# Fitting a nanobody to an archaeal nascent polypeptide-associated complex protein

Picture a largely hydrophobic surface in two parts: a helix rich in leucine and methionine near the start of the chain, and beside it the face of a β-sheet, edged by loops. That was the patch our nanobody covered on the nascent polypeptide-associated complex protein of Aeropyrum pernix. Every structure here was modelled, and every verdict on binding was predicted from those models rather than measured.

The target: MLPVNPRDLEKMMRRLGIKVEQLSADEARIVLGSGETMVFRSPTVIVMRAKGQPPMVYLVGDYTVEKPREETAAEITEEDVALVAEQAGVSMEEARKALEESGGDIAEAILRLKGEE

The starting nanobody: DVQLVESGGGLVQAGGSLRLSCAASGFTFGISVMYWGRQAPGKGREWVSGIIWPGSYKAYASSVKGRFTISRDNAKNTLYLQMNNLKPEDTALYYCAKVVMGVDSSNKLAFASYWGQGTQVTVSS

Modelled complex:
């Protein structure tokens, strides 16, 4: 038994008013109602459009689940402050202030202290 | 598992009618592109009629247009083909099929199908 010719299948799909597009993607993210995020690295992305219907997007590939981050300046640890102080050559107080202004981002805090803003 | 089970085939006189049914399971039928294909003895498989998931758009091969009607019942996960004014050249094994989209080994868009075992339609002259 022979399969239906793929080109004939494509012609049938076109007669149905279906357009299919493959997209290049480095990443796809789906933020769920829970706040968790599904993260796809380099997925195959296929968009199927049919007249009068919402488009359908197929994501094919592995994913990981990221939990919502707790983001507060209160999450700055003494280890973070010490690292920034050492790397930037400043006091603990100066490092803490830079971390607070950087939302806890160690790399950004170090860069601010070194004058690379 | 994708499962497609066809029924309703048989022996019929030229000019007669048959209604084929296809029971589907193992996938979300209500958002699928479905079609009927057929294979006559010694010939390749050809598509006969296709339908999108809401049932509003249908396509027919020129050889059956005006004689065959495709339909679907999404609540029952069932695909139908009403065949009227049958001709001996309609004699074939008829398959229910689901369109599958993916990529080949070169990461290019490719179309394939899952299909059932088929149901035989034989039209005598």
């Amino acid at each position: 038994m022979l399969p239906v010719n793929p080109r004939d299948l494509e012609k049938m799909m076109r007669r149905l008013g279906i357009k299919v597009e493959q997209l290049s993607a480095d990443e796809a993210r789906i933020v769920l109602g829970s706040g968790e995020t599904m993260v796809f690295r380099s997925p195959t992305v296929i968009v199927m459009r049919a007249k009068g219907q919402p488009p359908m997007v197929y994501l094919v590939g592995d994913y990981t689940v990221e939990k919502p981050r707790e983001e507060t300046a209160a999450e700055i640890t003494e280890e973070d402050v010490a690292l920034v102080a050492e790397q930037a050559g400043v006091s603990m107080e100066e490092a803490r202030k830079a971390l607070e202004e950087s939302g806890g981002d160690i790399a950004e805090a170090i860069l601010r202290l070194k004058g690379e803003e | 598992d994708v499962q497609l089970v066809e029924s309703g085939g048989g022996l019929v006189q030229a000019g007669g009618s048959l209604r084929l049914s296809c029971a589907a399971s193992g996938f979300t039928f209500g958002i699928s592109v479905m079609y009927w294909g057929r294979q006559a003895p010694g010939k390749g498989r050809e598509w006969v009629s296709g339908i999108i998931w809401p049932g509003s758009y249908k396509a027919y091969a020129s050889s059956v247009k005006g004689r065959f009607t495709i339909s679907r019942d999404n609540a029952k996960n069932t695909l139908y083909l009403q065949m009227n004014n049958l001709k001996p050249e309609d004699t074939a094994l008829y398959y229910c099929a689901k369109v599958v989209m993916g990529v080949d080994s070169s990461n290019k868009l490719a179309f394939a199908s899952y299909w059932g075992q088929g149901t035989q339609v034989t039209v005598s002259s």

Numbering runs sequentially along each chain, without an antibody scheme. At the outset, the binder's CDR3 loop lay across the target's strands, CDR2 reached the end of the helix and the loop around target Q53, CDR1 touched both helix and sheet, and framework residues met the N-terminal region. Each variant was built on the best design so far, the incumbent, and compared with it.

## Y35S/I52T

We begin at the helix. Binder Y35, in CDR1, rested against target V4, L9 and M12, while I52, in CDR2, touched target L16 and I18. Making both smaller and more polar gave a poorer predicted binder. T52 kept its partners, but S35 reached only M12. Losing the ring's hydrophobic coverage may have been the cost, though the pair could not be separated.

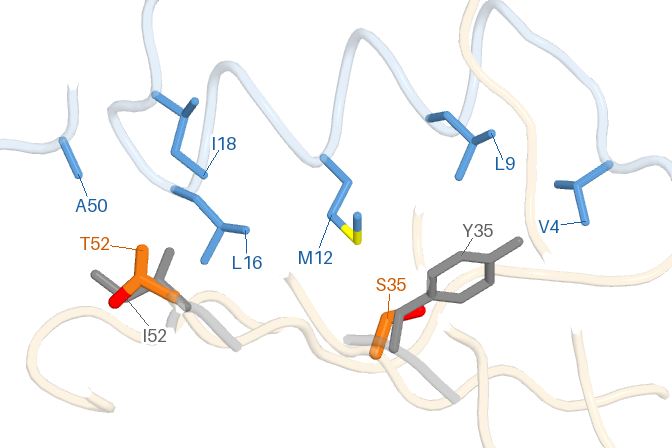
Y35S/I52T near target V4, L9, M12, L16 and I18, with old side chains in gray, new ones in orange and target residues in blue. Throughout, dashed lines are the polar contacts of just the one model drawn; the discussion ignores those that don't recur across predictions.

## V99F/A110S

In CDR3, V99 touched target M13, and A110 had no lasting partner on the target. Phenylalanine and serine were predicted to be tolerated, and the incumbent stayed. F99 added target L9 and M12, but other contacts slipped, including that of binder Y35 with target V4. Gains and losses may have cancelled.

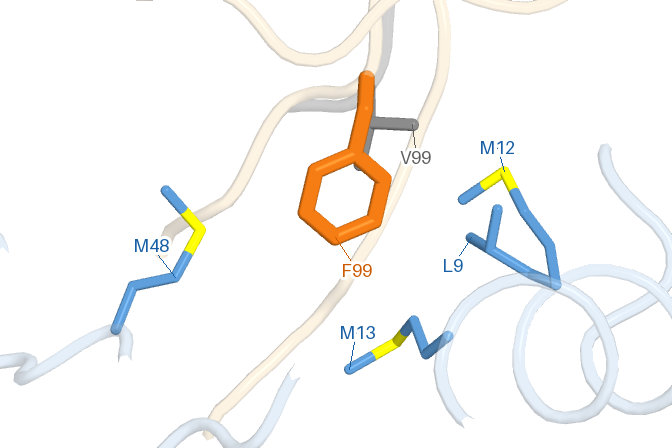
V99F with target L9, M12, M13 and M48.

## I51M/S113G

Binder I51 only grazed target L16, as binder S113 did target L9. With methionine and glycine in their places, computed binding went down. The model found no reliable placement for the nanobody, so contacts could not tell us why. Either mutation might have loosened the support of a binding loop.

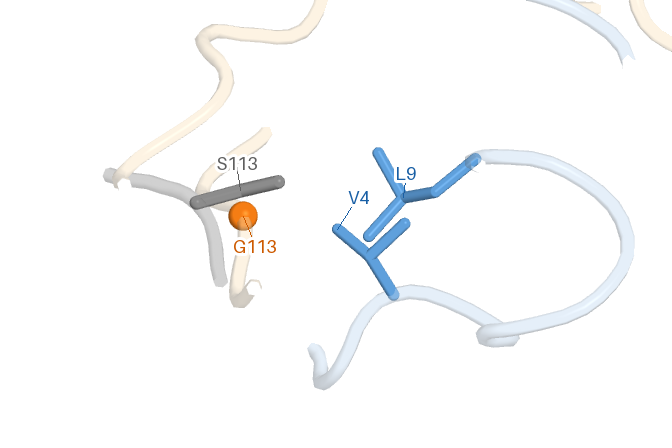
S113G with target V4 and L9.

## Y35I/N107Y

This variant put isoleucine in place of the binder tyrosine covering target V4, L9 and M12, and tyrosine in place of CDR3's N107, whose backbone hydrogen-bonded to target Q22. It scored far below the incumbent. There was no trustworthy complex to inspect, and neither mutation could be blamed alone.

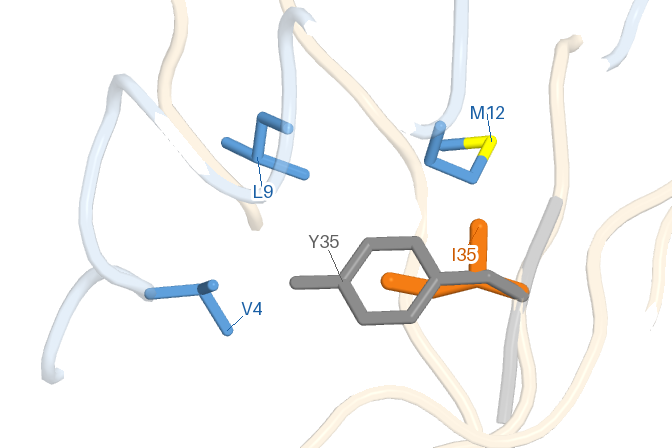
Y35I with target V4, L9 and M12.

## Y35W

What about a larger ring against target V4, L9 and M12? Changing only binder Y35 to tryptophan was predicted to be damaging, and left the binding geometry uncertain. Taken with the serine and isoleucine variants, this suggested a space suited to tyrosine's particular size and shape.

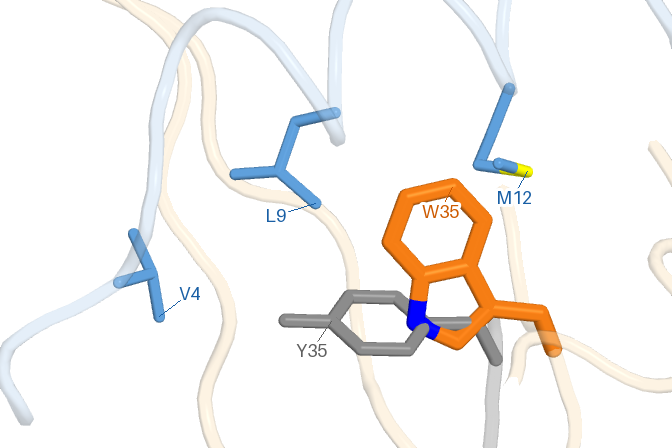
Y35W with target V4, L9 and M12.

## S113I

Next, the small CDR3 serine that brushed target L9 became a branched, hydrophobic isoleucine. The nanobody was far less likely to bind, by the model. Without a dependable structure we can only infer the reason, but there may have been little room for added bulk.

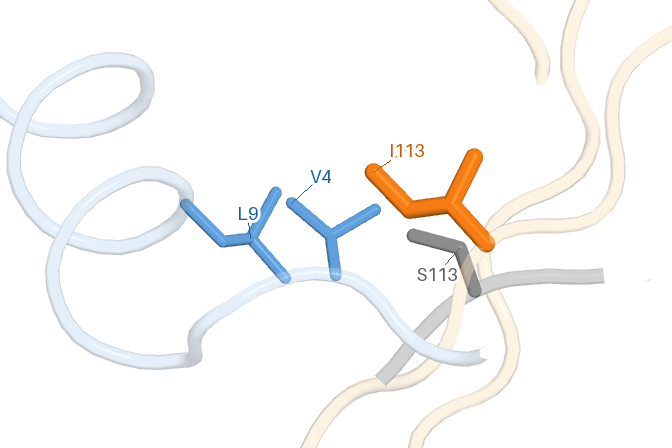
S113I with target V4 and L9.

## V103L/N107G

Over on the sheet, binder V103 touched target T44, and binder N107 held its backbone bond to target Q22. The leucine and glycine pair scored level with the incumbent and was not kept. L103 reached target V60 as well as T44. Notice that G107 preserved the bond to Q22, which needed no side chain.

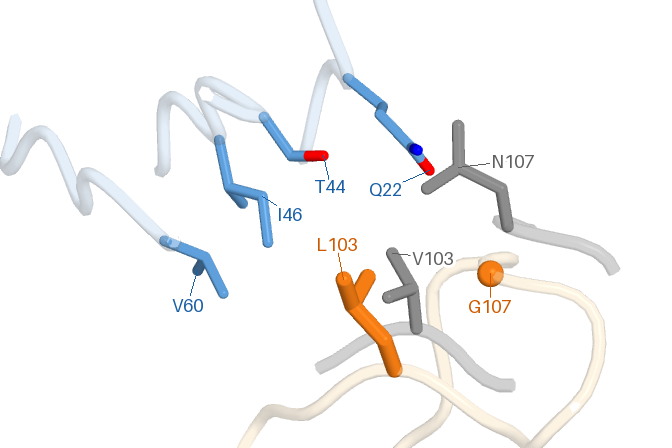
V103L/N107G with target Q22, T44, I46 and V60.

## N107I

Here binder N107, bonded through its backbone to target Q22, was changed alone to isoleucine. Computed binding fell. The hydrogen bond disappeared, leaving I107 in only faint contact with Q22. A side chain that branches close to the backbone restricts its shape, and that may have pulled the loop out of position.

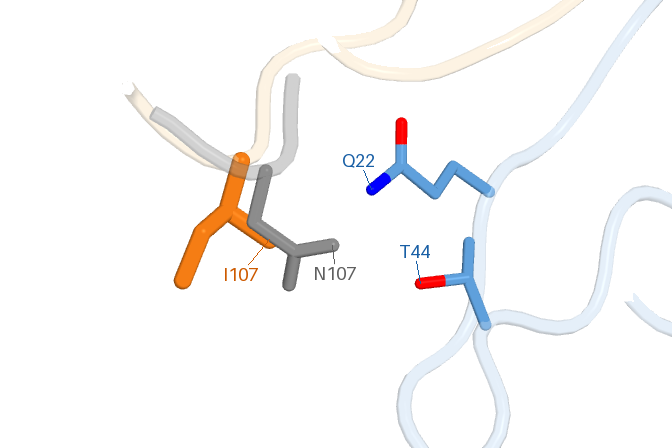
N107I with target Q22 and T44.

## V99L

Binder V99, which sat against target M13, grew by one carbon to leucine. Computed binding was essentially unchanged, so the starting design remained the incumbent. L99 traded M13 for target L9. As with phenylalanine, a larger hydrophobic residue seemed to rearrange contacts without a net benefit.

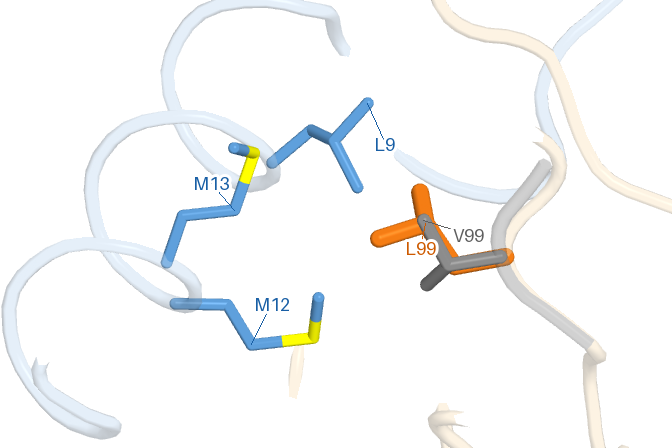
V99L with target L9, M12 and M13.

## I31L

In CDR1, I31 leaned on target M56 in the sheet. Its isomer leucine scored slightly above the incumbent and was carried forward. L31 touched the same methionine, so no new partner explained the gain. Moving the branch outward perhaps eased the fit.

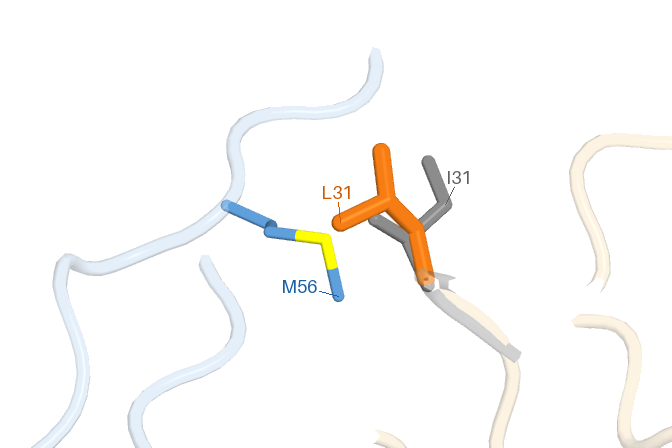
I31L with target M56.

## V33I

In this new incumbent, binder V33 contacted target I18 and M48. Extending it to isoleucine made a poorer predicted binder. I33 added target M13, yet framework R45 lost target M1, P3 and V4. The extra bulk may have shifted the nanobody away from the target's N-terminus.

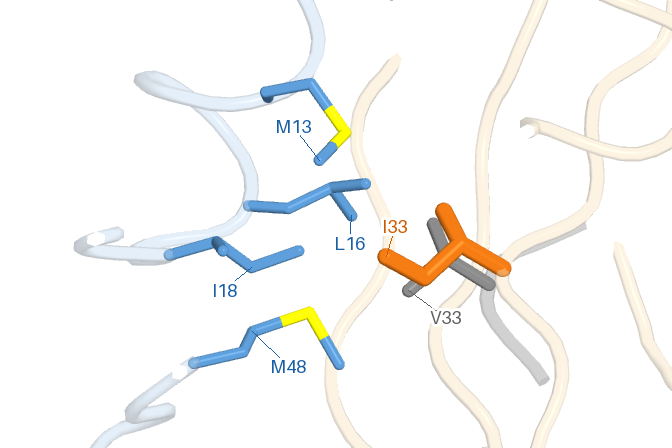
V33I with target M13, L16, I18 and M48.

## I51D/M101Y

Binder I51, scarcely touching target L16, became aspartate, while CDR3's M101, nestled among target V20, I46, M48 and Y58, became tyrosine. Computed binding dropped sharply, and no convincing arrangement emerged. Position 51 usually points into a nanobody's core, where charge is costly, and tyrosine may have crowded the sheet. Either could have been responsible.

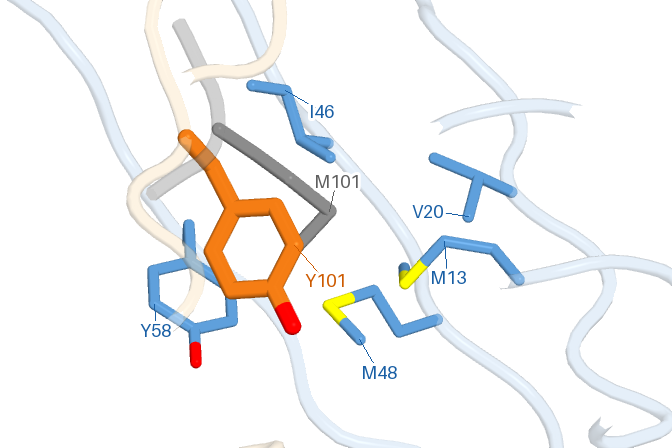
M101Y with target M13, V20, I46, M48 and Y58.

## M101P/N107G

The same binder methionine, on target V20, I46, M48 and Y58, now became proline. Glycine replaced binder N107, which in this incumbent hydrogen-bonded to target T44 as well as Q22. The pair was predicted to be slightly advantageous, and both joined I31L in the incumbent.

P101 kept I46, M48 and Y58, and G107 kept the backbone bond to Q22. Proline may have steadied the loop while still offering a hydrophobic ring, but it was never tested alone.

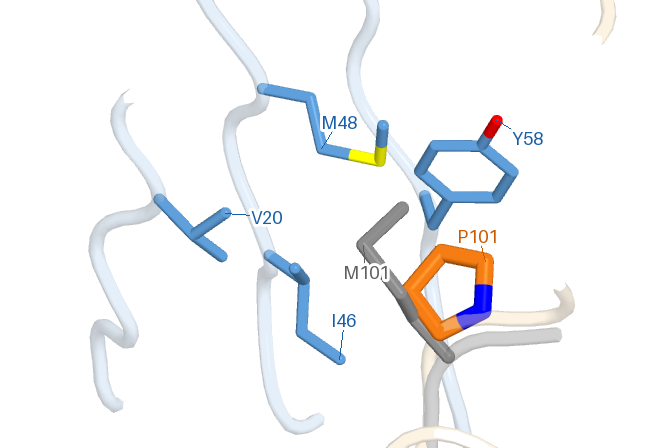
M101P with target V20, I46, M48 and Y58.

## A59W/L109I

Binder A59 lay against target R15 and L16. Binder L109 touched target V20 and I46, with a backbone bond to Q22. With tryptophan and isoleucine, the variant scored far below the incumbent.

Both positions kept their partners, and I109 also pressed against Q22. Elsewhere, though, binder L31 lost target M56, and binder Y35 left target V4 and L9 for new contacts farther along the helix. Tryptophan's bulk plausibly displaced the nanobody, although isoleucine could have contributed.

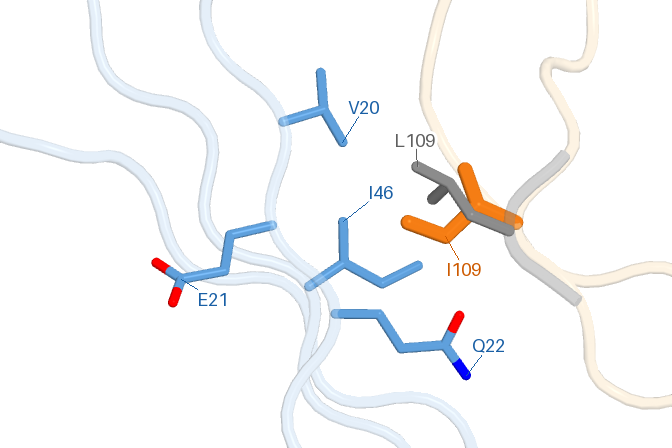
L109I with target V20, E21, Q22 and I46.

## P54D/Y57S

In CDR2, P54 rested on target Q53, while Y57 only skimmed target L16 and K51. With aspartate and serine, computed binding went up, and this variant became the incumbent.

D54 and the neighboring binder S56 both hydrogen-bonded to target Q53. S57 settled against target L16 and bonded to its backbone, while binder I52 let go of that leucine. Small polar side chains appeared to suit this edge of the site, though the credit belonged to the pair.

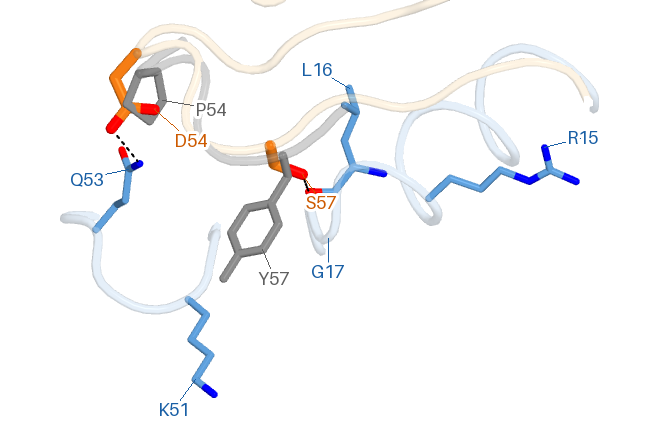
P54D/Y57S with target R15, L16, G17, K51 and Q53.

## G102M/G107T

Two CDR3 glycines received side chains: G102, which lightly touched target I46, and G107, bonded to target Q22. The result was a slightly poorer predicted binder, and it was set aside. M102 still hardly reached I46, T107 kept the backbone bond, and binder F111 lost target M13. The loop may have given up useful flexibility for little in return.

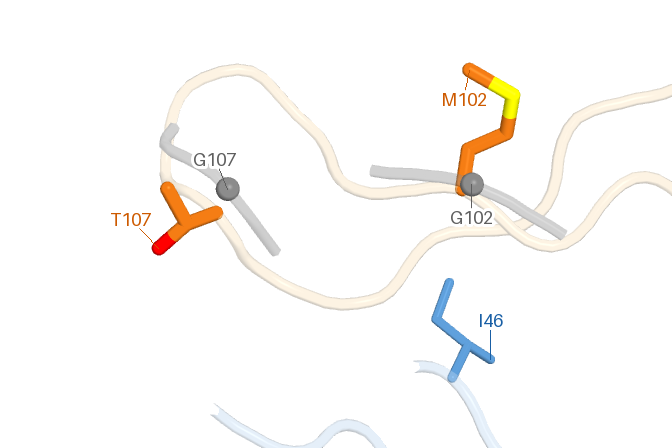
G102M/G107T with target I46.

## I31L/P54D/Y57S/M101P/N107G

The best design overall carried these five mutations. It was a far better predicted binder than the start, although the model was only moderately confident in its interface.

Its sequence: DVQLVESGGGLVQAGGSLRLSCAASGFTFGLSVMYWGRQAPGKGREWVSGIIWDGSSKAYASSVKGRFTISRDNAKNTLYLQMNNLKPEDTALYYCAKVVPGVDSSGKLAFASYWGQGTQVTVSS

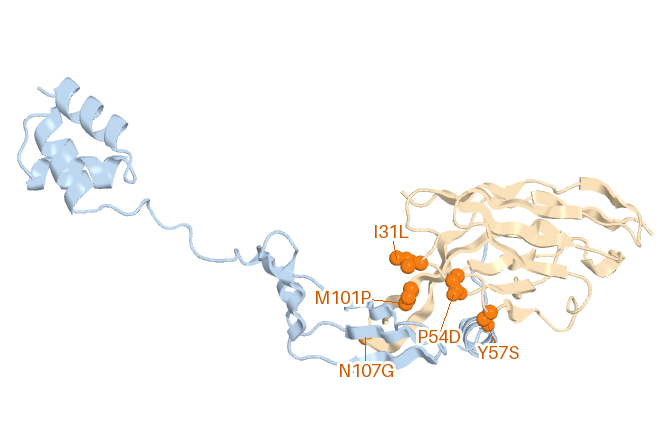
The whole final complex, with the target in pale blue, the binder in pale orange and the side chains that differ from the start as orange spheres.

So what did this target want from a binder? Along its helix and N-terminus, the predictions favored broad coverage by binder Y35, W47, F111 and W115, joined by R45 and Y95. Every variant that replaced Y35 scored lower, whereas position 99 accepted several hydrophobic sizes.

Over the sheet, they favored aliphatic side chains at binder L31, P101, V103 and L109, with the backbones of G107 and L109 bonding to target Q22. In CDR2, they favored small polar residues beside W53: D54 and S56 for target Q53, and S57 for the backbone of target L16.

The predictions argued against isoleucine at binder positions 33, 107 and 113. Less directly, because the mutations came in pairs, they also argued against replacing I51 or putting large aromatics at 59 and 101. On this surface, an added contact tended to be worth little when it cost the packing already in place.